Q: The target is a CBS domain-containing protein from Sulfolobaceae, and the binder is a nanobody.
Target sequence: MAITSRSLIKRSPVVVKVGTKAIDACKIMYQNNIGSVVIVNEKDYPVGIFTERDVLRAVACGKDLNDKVENLGTFGKLVTVKSNSSIGEIAEKMVKNNIRHIVVVDDEGKLIGVVSIKDIVNEKHVLDFLVRSELNWEGGTD
Starting nanobody sequence: EVQLVESGGGVVQPGGSLRLSCVASRIISNLDYAAWYRQTPGNQRDWLATIMYDDSTSYADSVKGRFTVSRDNAKNTVYLQMNSLRPEDTALYYCRDLVYDYWGQGTLVTVSS

Structure prediction before any mutation:
């Protein structure tokens, strides 16, 4: 079986509620050593995401980090994958949408987790494949 | 204020088809994340289908292959195409906006001879 979204999730997703100040989300990201938090509504559905890139854009554009995460991040237009999505599908969506973090949902749309580009690169089987491809390059055989 | 309006329900013979619509004003929601449910008397609402922002979809096993959810962004509308209808599909059908947790009032589908 191919590596899937579910198998790449190593920890519970870190969430913030709609209305959370961006500065507080930044503190959470720093304290947990993560690059994103999922924005959830009062029913815990994933309705957005707030990332390090959103912080950079906000600062560069002179935005007030006391503003709400939904105003400075992605809200309502969330790109997701299902728990059984392949690495290929995840990577394709990340490239197509120019994103580094993708939210994983179940069939009903409930939050399961987040997958980052770092998670994909650090997956042992992916790293083993890349290393083996490099070692075999000169021979042109496998 | 009216947030979501379902339509398209009615009476249909077994084996027939119906298309339900769910529309919202863009001021209220873009329907970026929507789902369909149904409810029979005395029971909780059952999830049927979900459509994501990128138009990817998922379905409950009971309707997979018979029902199709789709979106028309120009009309800010989500549809549920129901084919091969059976008497057990008789229910009140609801649209739900998962971003804002809005529900419509429901549209009744009756499948009977």
């Amino acid at each position: 079986m191919a590596i899937t979204s579910r198998s790449l999730i190593k920890r519970s997703p870190v969430v913030v509620k709609v209305g959370t100040k961006a500065i507080d989300a930044c503190k959470i990201m720093y304290q947990n050593n993560i690059g994103s938090v999922v924005i959830v509504n009062e029913k815990d559905y994933p309705v957005g995401i707030f990332t390090e890139r959103d912080v950079l854009r906000a600062v560069a554009c002179g935005k007030d980090l006391n503003d709400k995460v939904e105003n400075l991040g992605t809200f309502g237009k969330l790109v997701t994958v299902k728990s059984n999505s392949s690495i290929g599908e995840i990577a394709e969506k990340m490239v197509k949408n120019n994103i580094r973090h993708i939210v994983v949902v179940d069939d009903e749309g409930k939050l399961i987790g987040v997958v980052s580009i770092k998670d994909i690169v650090n997956e042992k089987h992916v790293l083993d494949f890349l290393v083996r491809s490099e070692l075999n390059w000169e021979g042109g055989t496998d | 204020e009216v947030q979501l309006v379902e339509s398209g329900g009615g009476v249909v013979q077994p084996g027939g088809s119906l298309r339900l619509s769910c529309v919202a004003s863009r001021i209220i929601s873009n329907l970026d994340y929507a789902a369909w449910y149904r409810q029979t008397p005395g029971n909780q609402r059952d999830w049927l289908a979900t459509i994501m922002y990128d138009d990817s979809t998922s379905y409950a096993d009971s309707v997979k292959g018979r029902f199709t959810v789709s979106r028309d962004n120009a009309k800010n509308t989500v549809y549920l195409q129901m084919n091969s209808l059976r008497p057990e599909d008789t229910a009140l059908y609801y649209c739900r906006d998962l971003v804002y947790d809005y529900w419509g009032q429901g549209t009744l589908v009756t499948v009977s001879s």
Every structure and every change in binding discussed here is computed, not measured, and residues are numbered sequentially along each chain. The first round makes two mutations at once, T57E in CDR2 and L98A in CDR3. How does the pair fare?

A: T57E + L98A is predicted to destabilize the complex by a large margin, so the starting design remains the best design so far. In that design, the backbone of the nanobody's Thr57 hydrogen-bonds to the target's Lys82. Leu98 makes a backbone hydrogen bond to the target's Asn41 and rests its side chain against Tyr45. With both mutations in place, the model no longer settles on a reliable placement of the nanobody. Alanine has much less greasy surface to offer Tyr45, which may be part of the problem. The two mutations were only tried together, though, so neither can be blamed alone.

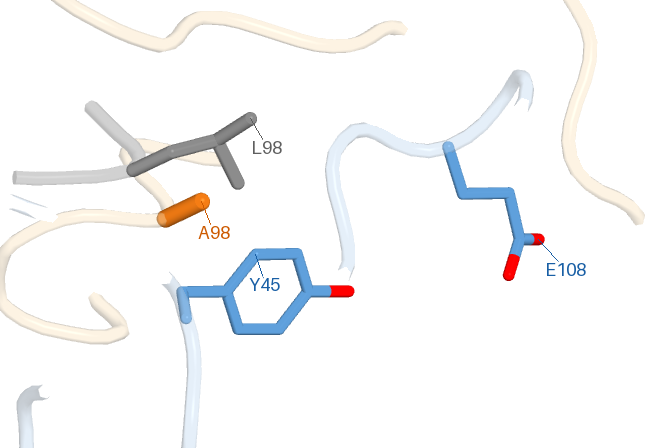
Close-up of L98A, with the old side chain in gray, the new one in orange, and the target's Tyr45 and Glu108 in blue. Throughout, dashed lines are the polar contacts of just the one model drawn; only those that persist from model to model count as bonds in the text.

Q: The next round returns to the starting design and changes one CDR2 residue, S58Y. What does tyrosine do there?

A: It is predicted to be strongly deleterious, and the starting design stays in front. The side chain of Ser58 hydrogen-bonds to the backbone of the target's Asp107 and also sits against that residue. With Tyr58, the modelled interface has no dependable arrangement. Serine is small and polar, so a likely reason is that a bulky ring doesn't fit where serine sits close to the target.

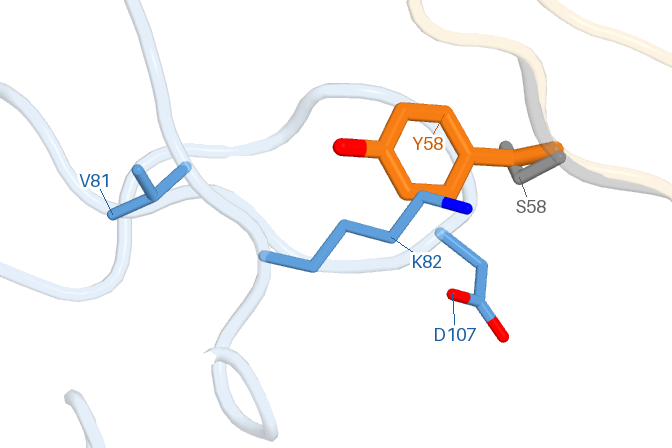
Close-up of S58Y, laid onto the earlier design's pose, with the target's Val81, Lys82 and Asp107.

Q: T50S, also in CDR2, is a much smaller change, removing just one methyl group. Does the complex notice?

A: Yes: Ser50 makes a poorer predicted binder, a plain loss rather than a large one, and the mutation is not kept. Thr50 only grazes the target's Asp107 and Glu108 in the starting design, and the serine version again gives no trustworthy pose. Contacts this light don't really explain the result. The lost methyl group may matter for how the loop is held, but that is a guess.

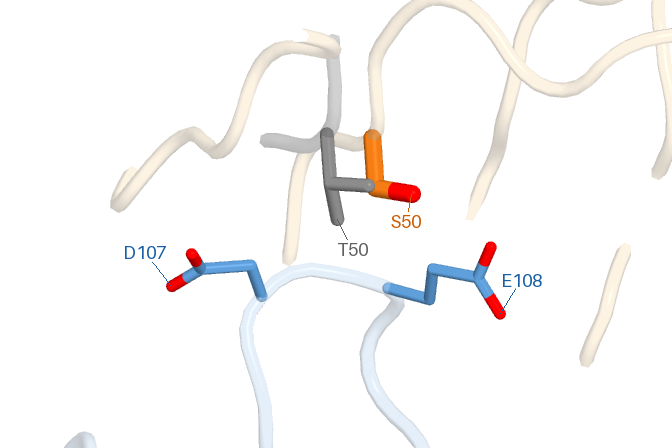
Close-up of T50S, with the target's Asp107 and Glu108.

Q: Back at position 58, the round tests S58R. Could a positive charge suit a site next to an aspartate?

A: The prediction says no: S58R is harmful, and by a large margin, so serine stays. The starting Ser58 has its side-chain hydrogen bond to the backbone of Asp107, and Arg58 leaves the model without a convincing interface. Arginine's charge is opposite to that of Asp107, yet it brings no predicted benefit. Like tyrosine, arginine is far larger than serine, so size is the simplest inference that covers both failures.

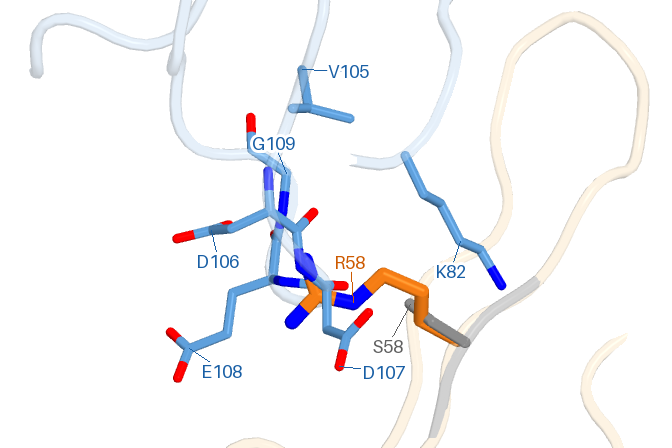
Close-up of S58R, laid onto the earlier design's pose, with the target's Lys82, Val105, Asp106, Asp107, Glu108 and Gly109.

Q: Now CDR1. D32H swaps an acidic residue for histidine. What happens?

A: A large predicted loss, and Asp32 is retained. In the starting design, Asp32 lies against the target's Gly76, whose neighbor in the sequence is Lys77. The histidine version has no pose that the model supports with confidence. Histidine gives up aspartate's negative charge, which is probably unhelpful this close to a lysine.

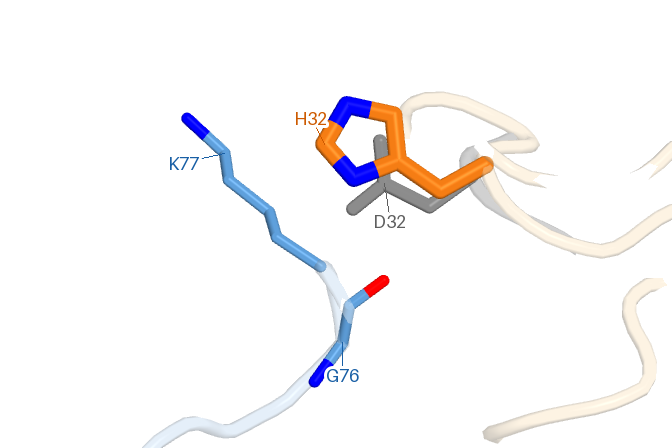
Close-up of D32H, laid onto the earlier design's pose, with the target's Gly76 and Lys77.

Q: Y53E, in CDR2, puts a negative charge where the nanobody meets Lys77. Does that work?

A: It is predicted to destabilize the complex severely, so Tyr53 remains. Tyr53 packs against the target's Lys77 in the starting design, whereas the glutamate variant yields no well-defined interface. An acid could in principle pair with lysine, but glutamate has no aromatic ring to lay against the lysine's long side chain. That loss may outweigh the attraction between charges.

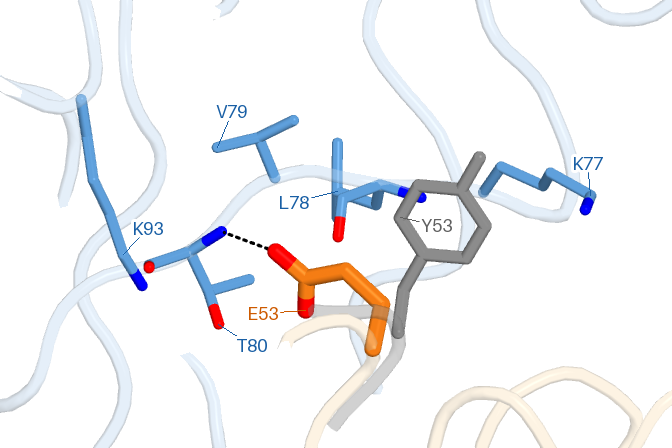
Close-up of Y53E, with the target's Lys77, Leu78, Val79, Thr80 and Lys93.

Q: In CDR3, R96N keeps a polar side chain but makes it shorter and uncharged. Is that enough?

A: Apparently not: the variant is a poorer predicted binder, by a plain margin, and the starting design is still the one to build on. Arg96 hydrogen-bonds to the target's Tyr45 and packs against it. With Asn96, the modelled pose can't be relied on. Asparagine is polar too, so polarity alone doesn't seem sufficient; its shorter reach toward Tyr45 is a reasonable explanation.

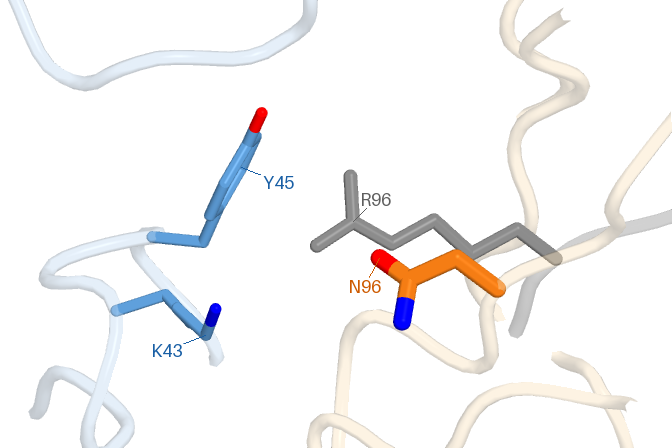
Close-up of R96N, with the target's Lys43 and Tyr45.

Q: The next round pairs two CDR2 mutations, T50G + Y53W. Can tryptophan stand in for tyrosine here?

A: Not in this combination, which is predicted to be strongly harmful and is dropped. Before the change, Thr50 makes only slight contact with Asp107 and Glu108, while Tyr53 packs against Lys77. Afterwards, neither position has a dependable predicted contact. Glycine may loosen the loop, and tryptophan is bulkier than tyrosine, but the round can't show which change does the damage.

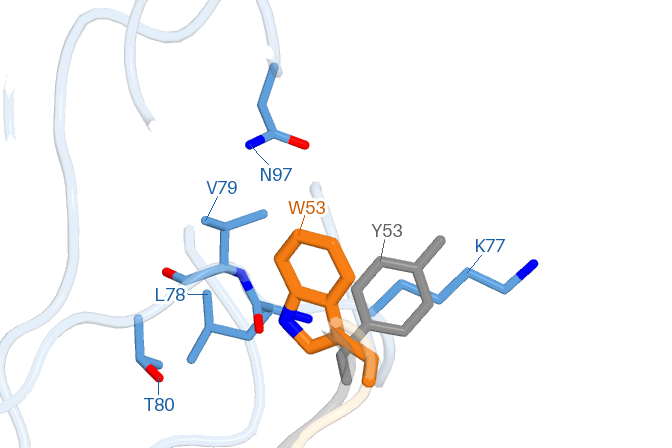
Close-up of Y53W, laid onto the earlier design's pose, with the target's Lys77, Leu78, Val79, Thr80 and Asn97.

Q: Y33F, in CDR1, removes a single hydroxyl group. What is the effect?

A: It is predicted to stabilize the complex by a large margin, and Phe33 is carried forward in the new best design so far. Tyr33 packs against the target's Gly109; Phe33 keeps that contact and adds Tyr45. Elsewhere, the nanobody's Asp32 now forms a salt bridge with Lys77, while Arg96 comes near Lys43, a like charge that should be mildly unfavorable. A purely greasy ring may simply sit better against Tyr45 than one carrying a hydroxyl.

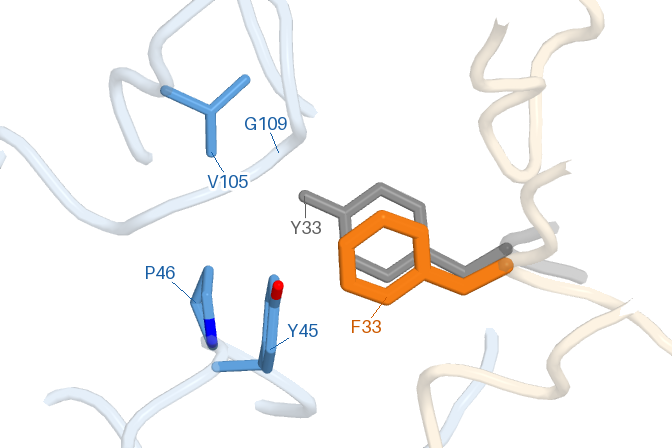
Close-up of Y33F, with the target's Tyr45, Pro46, Val105 and Gly109.

Q: With Phe33 in place, R96K keeps the positive charge in CDR3 but changes its shape. Is lysine a fair substitute?

A: No, it is predicted to be deleterious, with a large loss, so Arg96 stays. Arg96 hydrogen-bonds to the target's Tyr45 despite having Lys43 nearby, but Lys96 makes only marginal contact with Tyr45. Asp32 also loses its salt bridge with Lys77, although Tyr53 picks up packing on Leu78. Since lysine carries the same charge, charge alone is evidently not what the model rewards. Arginine's broader, flat end group may suit the tyrosine better, which also fits the failure of asparagine.

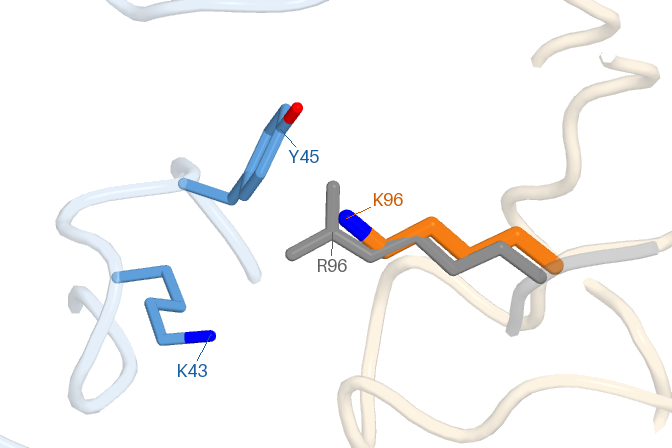
Close-up of R96K, with the target's Lys43 and Tyr45.

Q: V99Y, also in CDR3, offers a much larger surface. Does that help?

A: It makes a far poorer predicted binder, and Val99 is kept. This is striking, because the local contacts survive: the backbone hydrogen bond to the target's Asn41 and the packing on Val47, Phe75 and Gly76 all remain. Tyr99 even adds a side-chain hydrogen bond to the backbone of Gly76. The losses are next door, where Asp32 no longer pairs with Lys77 and Tyr100 comes off Phe75. Perhaps the larger side chain crowds its neighbors out of place.

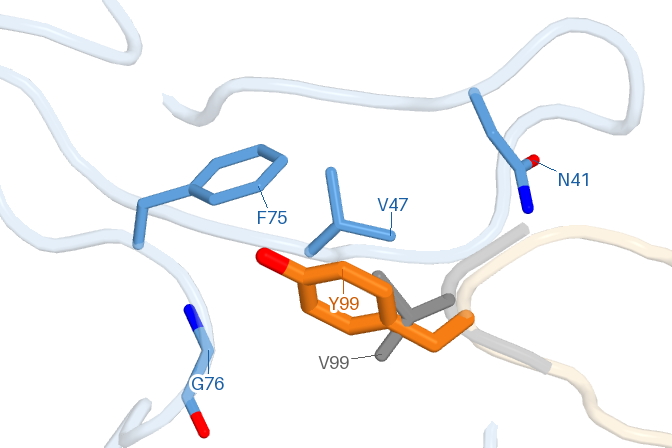
Close-up of V99Y, with the target's Asn41, Val47, Phe75 and Gly76.

Q: Y53F takes the hydroxyl off another tyrosine, this time in CDR2. Does the change that was made at position 33 carry over?

A: It doesn't; Y53F is predicted to be harmful by a large margin, and Tyr53 stays. The whole pose shifts. Instead of packing on Lys77, Phe53 lands on the target's Ile87, Ile120 and Lys124, and both Val99 and Tyr100 lose their packing on Phe75. The ring is still there, so an aromatic side chain alone is not enough at this position. Why losing the hydroxyl moves the nanobody is not explained by the contacts, which show no hydrogen bond from Tyr53.

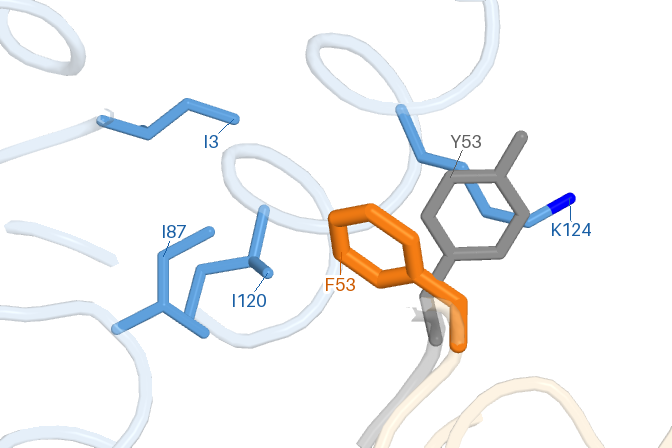
Close-up of Y53F, with the old binder laid onto the new pose and the target's Ile3, Ile87, Ile120 and Lys124.

Q: Y100R replaces a CDR3 tyrosine with a charged, flexible side chain. How does it do?

A: A large predicted loss follows, and the design with Phe33 remains the best so far. Tyr100 packs against the target's Phe75, while Arg100 finds no lasting contact with the target at all. The natural inference is that Phe75 favors an aromatic partner over a charged one.

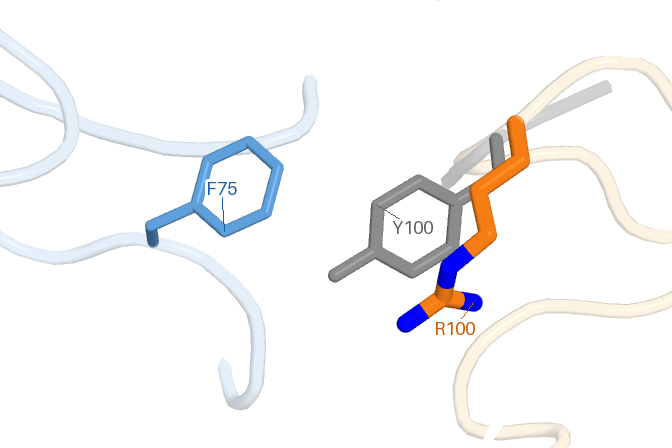
Close-up of Y100R, with the target's Phe75.

Q: M52F swaps one greasy CDR2 residue for another, but with a ring. Does shape matter here?

A: It seems to: M52F is predicted to be beneficial, a plain gain, and Phe52 joins Phe33 in the new best design so far. Met52 packs on the target's Thr80, whereas Phe52 packs on Lys82, Val105 and Gly109. Tyr53 nearby also gains contact with Leu78. The likely benefit is that a rigid aromatic ring covers more of this mixed surface than the slimmer methionine does.

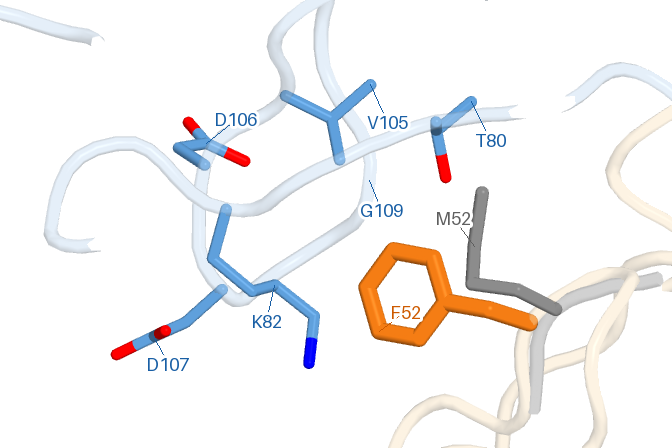
Close-up of M52F, with the target's Thr80, Lys82, Val105, Asp106, Asp107 and Gly109.

Q: Position 100 comes up again with Y100P. What does proline do there?

A: Proline is predicted to destabilize the complex severely, so Tyr100 stays. The packing of Tyr100 on the target's Phe75 has no reliable replacement, since the model can't place the variant with confidence. Proline, like arginine, lacks an aromatic ring, and that shared lack is the simplest reading of both results.

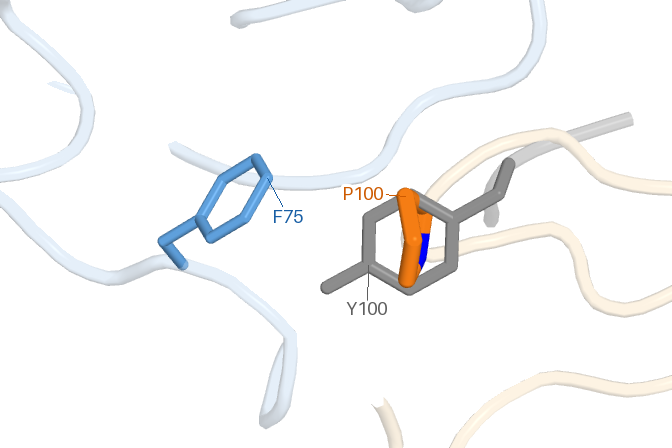
Close-up of Y100P, with the target's Phe75.

Q: The next round combines F33T in CDR1 with S56M in CDR2. One ring goes, and one greasy side chain arrives. What is the balance?

A: The pair is a better predicted binder, by a plain margin, and both mutations are carried forward. Phe33 had packed on Tyr45 and Gly109, but Thr33 has no stable contact with the target. Met56 replaces a serine that merely brushed Lys82, and it packs on both Val81 and Lys82. Tyr37, a framework residue, gains a hydrogen bond and packing with Glu108, and Tyr53 reaches Val79, while Phe52 loses Lys82. The new greasy contact at Met56 may offset what position 33 gives up, but the mutations were not separated, so their individual effects remain unknown.

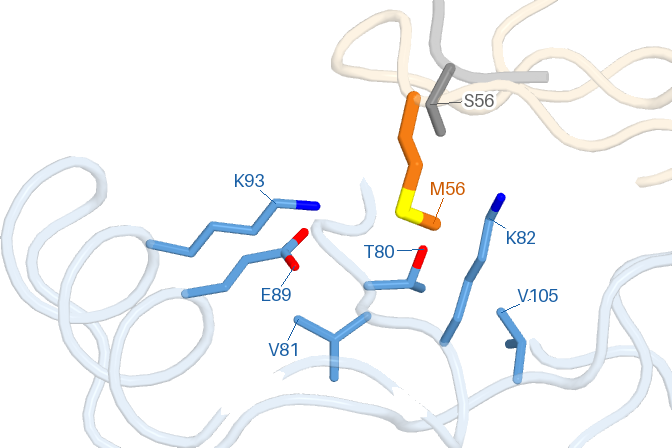
Close-up of S56M, with the target's Thr80, Val81, Lys82, Glu89, Lys93 and Val105.

Q: Which design finishes as the best?

A: The one from that round, carrying Y33T + M52F + S56M relative to the start. It is a far better predicted binder than the starting design, and its modelled interface is a confident one.
Final nanobody sequence: EVQLVESGGGVVQPGGSLRLSCVASRIISNLDTAAWYRQTPGNQRDWLATIFYDDMTSYADSVKGRFTVSRDNAKNTVYLQMNSLRPEDTALYYCRDLVYDYWGQGTLVTVSS

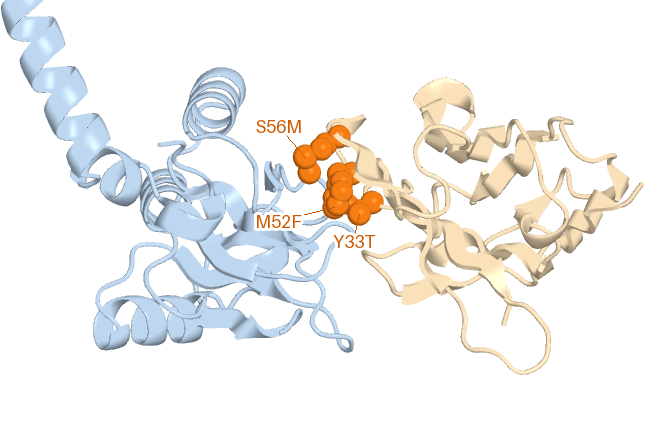
The whole final complex, with the target in pale blue, the binder in pale orange, and the side chains that differ from the start as orange spheres.

Q: So what does this target want from a binder?

A: The predictions favor a nanobody that keeps its CDR3 anchors. Arg96 belongs against the target's Tyr45, where neither asparagine nor lysine replaces it. Val99 should stay compact beside Val47, Phe75 and Gly76, and Tyr100 should stay aromatic against Phe75. Leu98 probably needs its greasy bulk near Tyr45, though alanine was tested only alongside T57E.

In CDR2, position 58 favors a small serine that can hydrogen-bond to the backbone of Asp107; large side chains are best avoided. Tyr53 should stay, since glutamate and phenylalanine both fail, and tryptophan fails alongside T50G. Thr50 also looks worth keeping, as even serine costs something. Phenylalanine is favored over methionine at position 52, against Val105 and Gly109. A greasy methionine at 56, over Val81 and Lys82, is promising but unproven on its own.

In CDR1, an acid at position 32 suits Lys77, and histidine does not replace it. Position 33 is less settled: phenylalanine beats tyrosine, yet threonine is accepted when Met56 comes with it. Two other charge pairs in the final model, Asp54 with Lys93 and Asp101 with Lys43, look sensible to preserve, although no round tests them. The broader lesson is to match each side chain to its neighbor in size and character, because added bulk or charge often costs more than it brings.